Engineer: The target is a DUF982 domain-containing protein from Ensifer, and the binder is an 82-residue minibinder.

Target sequence: MIYTELIWSTPLHINLPNGKEHTVSSVNEAFALVQDGWPRIDGEQYRQCCLTCRAALNGRAPAAVAREHFIAACLEAGAKLSALSPVPPRVTDGTAFSSQHK

Starting design: MNLEGLSKKELRKFAKKQEKESRKKLKKIAKNPKGKKKKAMKLYVKNIQIFAFVLSQGIPEAEKKMDGLTPIFIEIMNKIRA

Co-folded model of the target and the binder:
């Protein structure tokens, strides 16, 4: 069962050239953004991002590679980026798994 | 660069060297970023391609090396926009 959409440990905050802001924490979210109204669809990095995000969602590429291609596509499109602080692993219901680092 | 003949041991060594060299180049660009947008993008994309290949060969530490370069690249590109 896959209900986690390739979540990145370090989310991205992006400010697109149209002024809209997004916090993007997964390949699914990144893919949705590049498929709908992306500011620059004629770019090489846009194309690589679309390919790599699709490959990652199909289990054929690492989520981290899709993240880096998404960053490149954002910067090609003129977005402003910052990386947010890493989110610690969460304990979810249905999995009695807890961090041993405490 | 032709990585397809290298063993895992050789790929680990190459990835370590590539990270060190790329980090040094990116940090130099970050100190004086004007006029270097294409250079920084080209270097960053080259590193994505290299580390993606190294990851595909079962060398998971390449992910951390790739992640380590990302903040420097973002810093460069943000400075050029500002």
């Amino acid at each position: 069962m896959i209900y986690t959409e390739l979540i990145w440990s370090t989310p991205l905050h992006i400010n697109l050239p149209n002024g809209k802001e997004h916090t993007v924490s997964s390949v699914n979210e990144a893919f949705a953004l590049v498929q709908d109204g992306w500011p620059r669809i004629d770019g090489e990095q846009y194309r690589q991002c679309c390919l790599t995000c699709r490959a990652a969602l199909n289990g054929r590429a690492p989520a981290a590679v899709a993240r880096e291609h998404f960053i490149a596509a954002c910067l090609e499109a003129g977005a402003k980026l910052s990386a947010l602080s890493p989110v610690p692993p969460r304990v979810t219901d249905g999995t009695a798994f807890s961090s041993q680092h405490k | 660069m032709n990585l397809e003949g290298l063993s895992k041991k050789e790929l680990r060594k190459f990835a370590k060297k590539q990270e060190k060299e790329s980090r040094k180049k990116l940090k130099k660009i970050a100190k004086n970023p004007k006029g270097k947008k294409k250079k920084a993008m080209k270097l960053y994309v080259k590193n994505i391609q290299i580390f993606a290949f190294v990851l595909s060969q079962g060398i998971p530490e390449a992910e951390k090396k790739m992640d380590g370069l990302t903040p420097i690249f973002i810093e460069i590109m943000n400075k050029i926009r500002a």

How does this design sit on the target?

Analyst: Its second and third helices lie against a mostly helical surface. Binder Met41, Phe73, Ile74 and Met77 cover a hydrophobic patch formed by target Ile71, Ala72, Leu75 and Leu81. In the middle, target Glu68 takes hydrogen bonds from binder Tyr44 and Thr70, with binder Ile48, Met66 and Asp67 alongside. At one end, binder Ala52 and Leu55 meet target Val65 and Pro62. At the other, binder Asn78 and Arg81 hydrogen-bond to the target's backbone.

All structures and outcomes here are computed, and would need experiments to confirm them.

Engineer: The starting design is our first incumbent, the design each trial has to beat. Should Met66Tyr + Arg81Leu bind worse?

Analyst: No, it is predicted to bind about the same. Binder Leu81 rests on target Leu75, giving up arginine's hydrogen bond to the target's Gly78 backbone but also removing a positive charge near target Lys80. Binder Tyr66 loses methionine's contacts, and the pose shifts. Gains and losses may cancel.

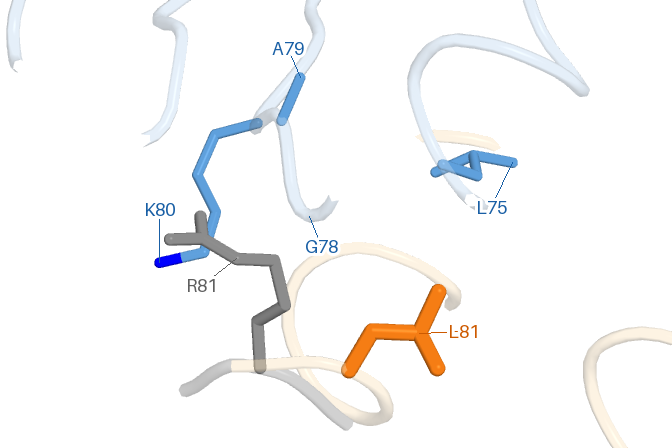
Arg81Leu, with the old side chain gray, the new one orange, and target Leu75, Gly78, Ala79 and Lys80 blue. Throughout, dashed lines are the polar contacts of just the one model drawn; the text goes by what most predictions agree on, which may be fewer bonds.

Engineer: Would swapping the incumbent for Val45Glu + Ala52Ser improve our hit?

Analyst: No, the prediction is a setback. Binder position 45 still only grazes target Gln45, and position 52 still meets target Val65, but binder Phe73 loses target Ile71. A hydroxyl may suit valine's nonpolar surface poorly, though this trial cannot separate the mutations.

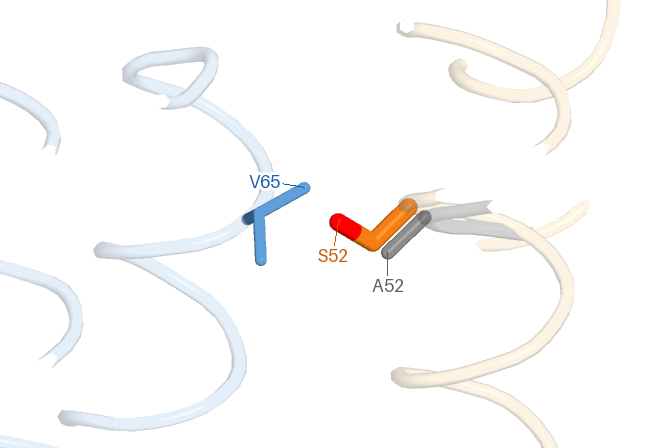
Ala52Ser beside target Val65.

Engineer: What would you anticipate from Leu55Phe?

Analyst: A decline in predicted binding. The ring touches target Pro62 as leucine does, but binder Met66 loses target Ala64 and Val65. Accommodating the ring may loosen the neighboring packing.

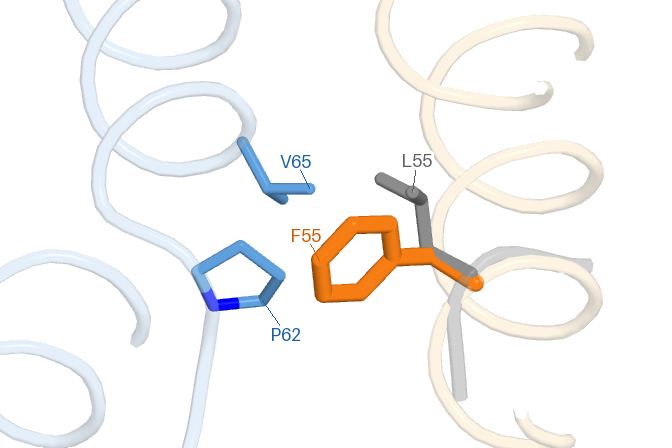
Leu55Phe with target Pro62 and Val65.

Engineer: Imagine the incumbent with only Ala52Tyr + Ile74Leu changed. How would its affinity compare?

Analyst: Its predicted affinity is far lower. The original residues contact target Val65, Ile71 and Leu81, but the variant cannot be placed reliably on the target, so contacts cannot explain the loss or assign it to either mutation.

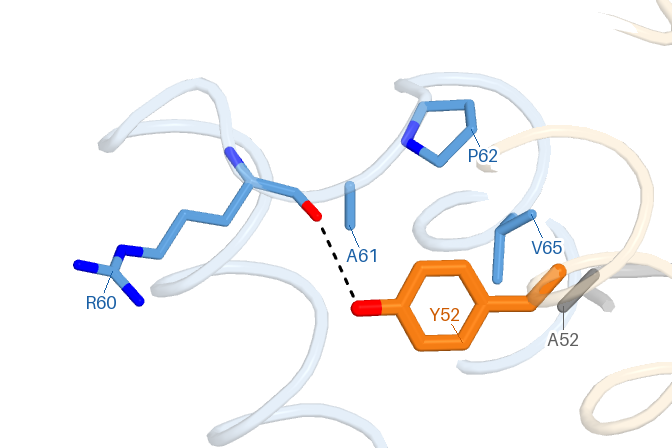
Ala52Tyr with target Arg60, Ala61, Pro62 and Val65.

Engineer: Is Ala52Trp likely to make the binder stickier?

Analyst: No, binding is expected to be unchanged. Tryptophan keeps target Val65 and also reaches target Thr52, Ala61 and Pro62, while binder Met66 loses target Ala64 and Val65. A large ring can fit here, but seems to trade one patch of packing for another.

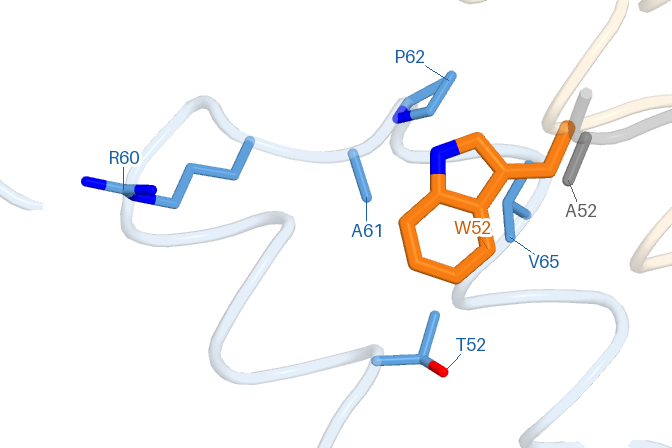
Ala52Trp among target Thr52, Ala61, Pro62 and Val65.

Engineer: Does Asp67Gln reduce the binder's hold?

Analyst: No, the modelled hold becomes firmer, and this variant becomes the incumbent. Aspartate's short side chain holds a negative charge close to target Glu68, whereas glutamine only brushes target Ala64 and Glu68. The gain plausibly comes from relieving that close repulsion.

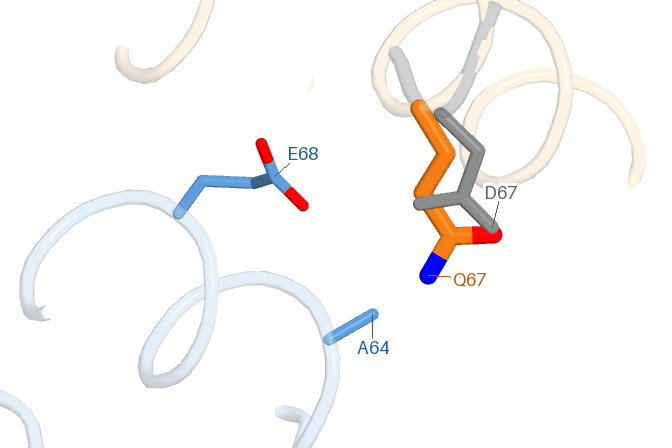
Asp67Gln near target Ala64 and Glu68.

Engineer: Should Gly5Lys bind worse than this new incumbent?

Analyst: No, the prediction is about the same. Position 5 lies in a binder loop, where neither residue makes lasting contact with the target.

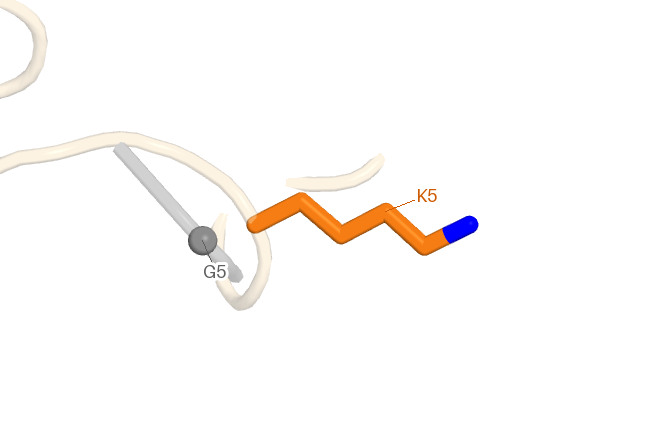
Gly5Lys, with no target residue close enough to draw.

Engineer: Would switching to Phe73Trp be an improvement?

Analyst: No, it is a predicted setback. Phenylalanine on the third helix lies against target Ile71 and Leu75, and tryptophan keeps neither contact. Binder Tyr44 picks up target Ile71 and Ala72, apparently without compensating. The larger ring probably fits this patch poorly.

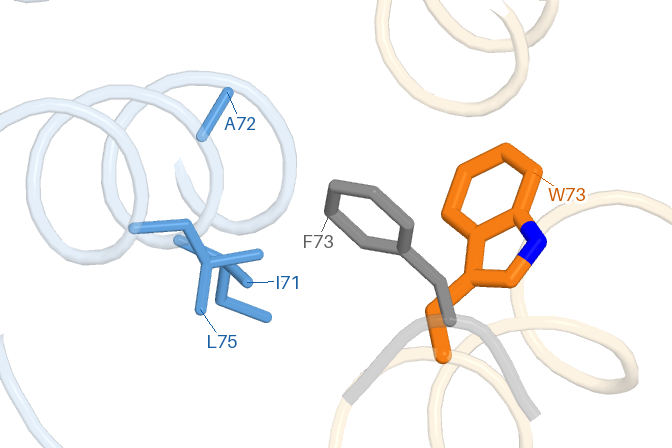
Phe73Trp with target Ile71, Ala72 and Leu75.

Engineer: What outcome would you expect from Met41Tyr + Ala52Ser?

Analyst: A decline in computed binding. Binder Tyr41 trades target Ala72 for Gln45 and hydrogen-bonds to the backbone of target Leu75 and Glu76. Binder Ser52 stays against target Val65. Both pairs containing Ala52Ser fare worse, which casts suspicion on serine without isolating it.

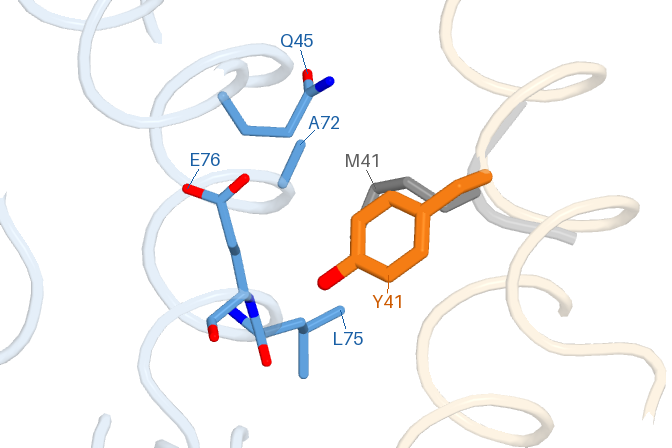
Met41Tyr with target Gln45, Ala72, Leu75 and Glu76.

Engineer: Suppose the only difference is Tyr44His. How does affinity compare?

Analyst: Predicted affinity is higher, so the incumbent now carries Tyr44His + Asp67Gln. On the second helix, histidine keeps tyrosine's hydrogen bond to target Glu68, adds one to its backbone and nestles against it, although binder Met41 loses target Glu76. The smaller polar ring may fit more closely around the glutamate.

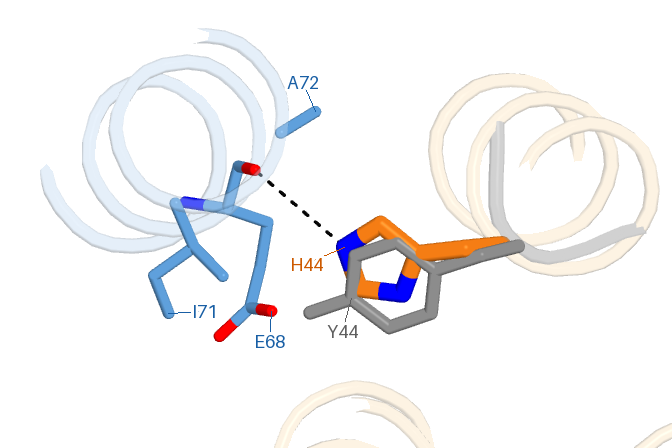
Tyr44His beside target Glu68, Ile71 and Ala72.

Engineer: Is Lys65Arg likely to make it stickier?

Analyst: No, predicted binding is unchanged. Although this position is on the binder's third helix, neither side chain steadily engages the target.

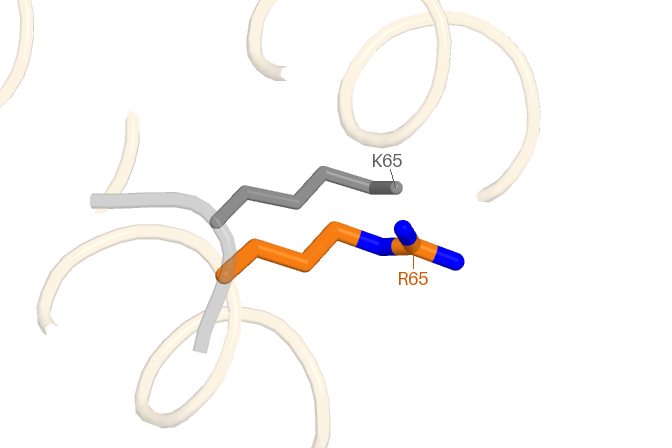
Lys65Arg, with no target residue near enough to show.

Engineer: Does Lys20Arg weaken the hold?

Analyst: No, the computed hold is unaffected. Both residues sit on the binder's first helix, off the interface. Elsewhere, binder Arg81 comes near the similarly charged target Lys80, at no evident cost.

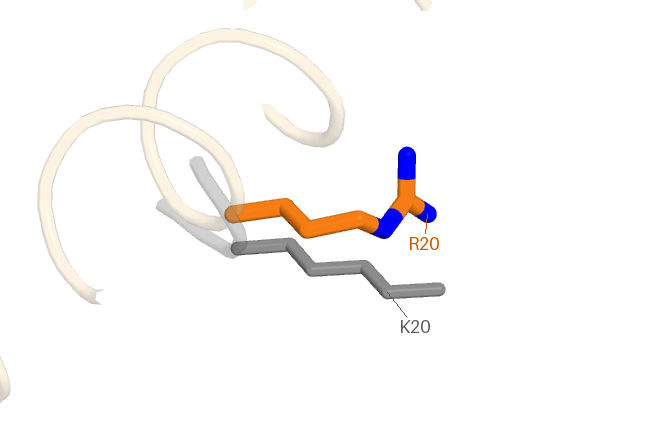
Lys20Arg, with no target residue within drawing range.

Engineer: Should Gln67Val bind worse than the incumbent?

Analyst: No, it is expected to bind about equally. Valine skims target Ala64 and Glu68 much as glutamine does, suggesting that the amide itself contributes little.

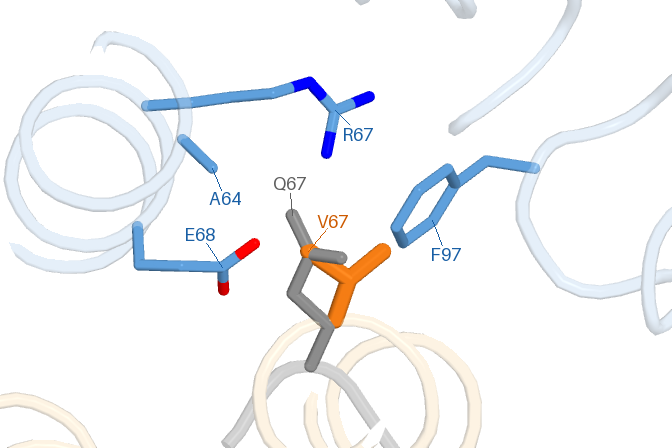
Gln67Val with target Ala64, Arg67, Glu68 and Phe97.

Engineer: Would adopting Ile48Tyr improve our hit?

Analyst: No, the prediction is a large setback. Like isoleucine, tyrosine on the second helix lies against target Glu68 and His69, and it adds a hydrogen bond to target Gln45. However, binder His44 loses its packing against target Glu68. The rigid ring may disturb that central arrangement more than a new bond can repay.

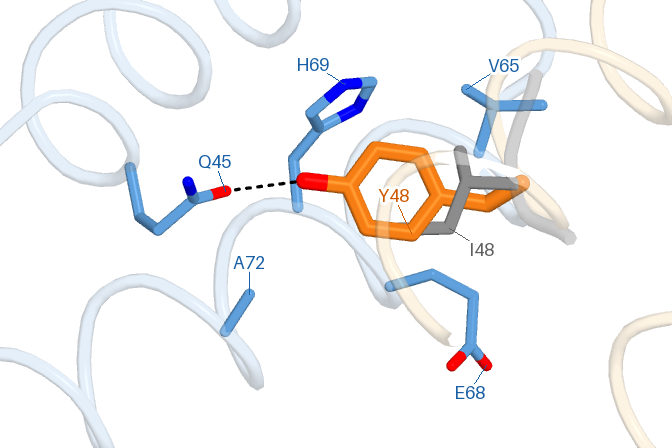
Ile48Tyr among target Gln45, Glu68 and His69.

Engineer: And what would you anticipate from Ile48Val?

Analyst: Essentially no change in predicted binding. Valine preserves the contacts with target Glu68 and His69, so isoleucine's extra carbon appears dispensable.

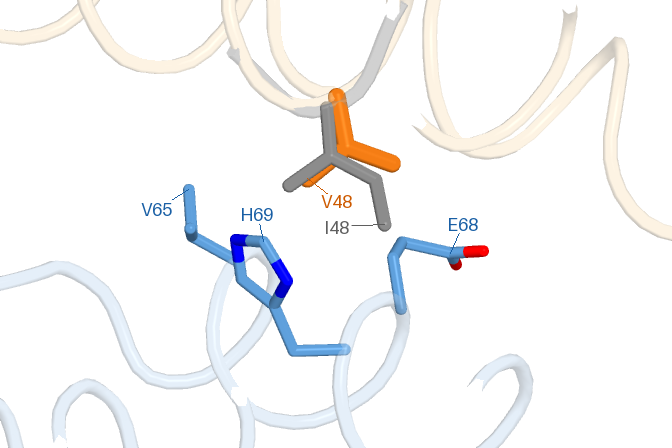
Ile48Val near target Val65, Glu68 and His69, with the old binder laid onto the new pose.

Engineer: Picture the incumbent with just Thr70Lys. Where would its affinity stand?

Analyst: Far lower, by prediction. Threonine on the third helix both touches and hydrogen-bonds to target Glu68. Lysine might seem a natural partner for glutamate, but the variant has no dependable placement to inspect. Perhaps its long chain cannot fit where the short hydroxyl-bearing one does.

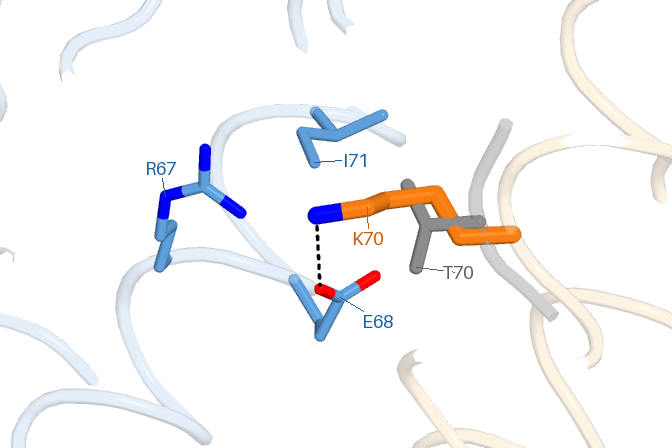
Thr70Lys with target Arg67, Glu68 and Ile71.

Engineer: Is Gln67Leu likely to give a stickier binder?

Analyst: No, modelled binding stays about level. Leucine makes fuller contact with target Ala64 and Glu68 than glutamine does, but extra packing here brings no apparent benefit.

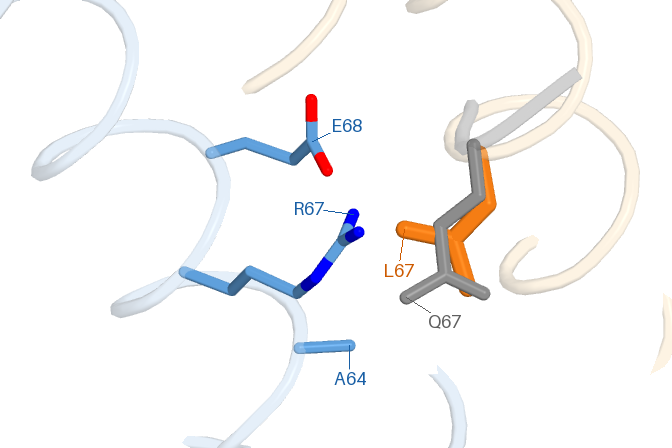
Gln67Leu beside target Ala64, Arg67 and Glu68.

Engineer: Does Gln67Glu loosen the hold?

Analyst: No, the predicted hold is unaffected, and glutamine stays. Glutamate restores a negative charge, yet only brushes target Ala64 and Glu68. Aspartate's drawback therefore seems more specific than charge alone, and the longer glutamate may keep its charge clear of target Glu68.

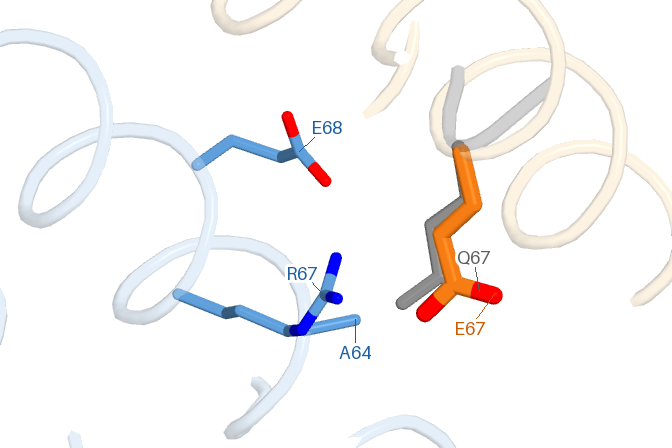
Gln67Glu near target Ala64, Arg67 and Glu68.

Engineer: Should Ile48Arg + Arg81Asn bind worse than the incumbent?

Analyst: No, it is predicted to bind better, and both mutations are kept. Binder Arg48 retains the packing against target Glu68 and His69 while hydrogen-bonding to target Gln45 and His69, as suits a flexible chain with a polar tip. Binder Arg81 has no stable contact in the incumbent, whereas Asn81 touches target Gly78 and bonds to the backbone of target Leu75 and Ala79. Binder Leu55 and Asn78 also gain contact with target Pro62 and Lys80, respectively. Either mutation, or both, could be responsible.

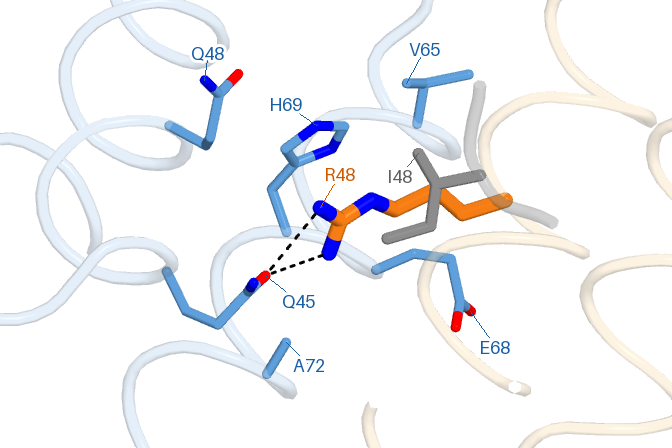
Ile48Arg among target Gln45, Gln48, Glu68 and His69.

Engineer: Which design is best overall?

Analyst: The one carrying Tyr44His + Ile48Arg + Asp67Gln + Arg81Asn. It is predicted to bind far better than the start, and its interface is modelled with confidence.

Final design: MNLEGLSKKELRKFAKKQEKESRKKLKKIAKNPKGKKKKAMKLHVKNRQIFAFVLSQGIPEAEKKMQGLTPIFIEIMNKINA

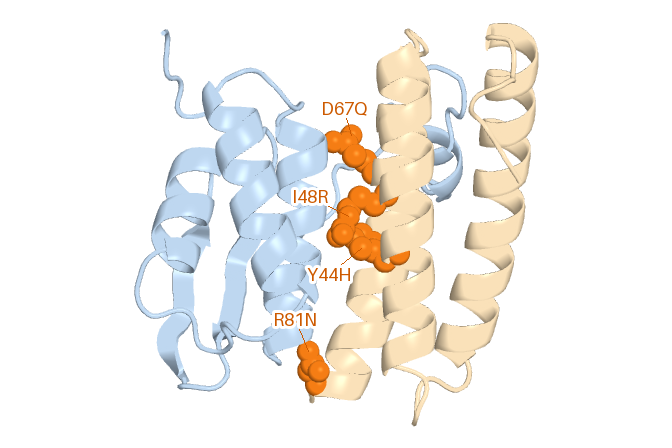
The final complex, with the target pale blue, the binder pale orange and the side chains that differ from the start as orange spheres.

Engineer: What does this target want from a binder?

Analyst: The predictions favor compact hydrogen-bonding partners for target Glu68, namely histidine at binder position 44 and threonine at 70. Hydrophobic packing flanks them. Binder Phe73, Ile74 and Met77 cover target Ile71, Leu75 and Leu81, and binder Met41 meets target Ala72. On the other side, binder Ala52, Leu55 and Met66 cover target Pro62, Ala64 and Val65. The predictions also favor binder Arg48 and Asn81 as a pair, the first bonding to target Gln45 and His69, the second joining binder Asn78 in bonding to the target's backbone.

Binder position 67 accepts glutamine, valine, leucine or glutamate, but aspartate is disfavored. The single changes to avoid most are tyrosine at 48 and lysine at 70, followed by phenylalanine at 55 and tryptophan at 73. Serine and tyrosine at 52 are suspect, though seen only alongside other mutations. Added bulk or an extra hydrogen bond does not reliably improve predicted binding, especially when neighboring residues lose their packing.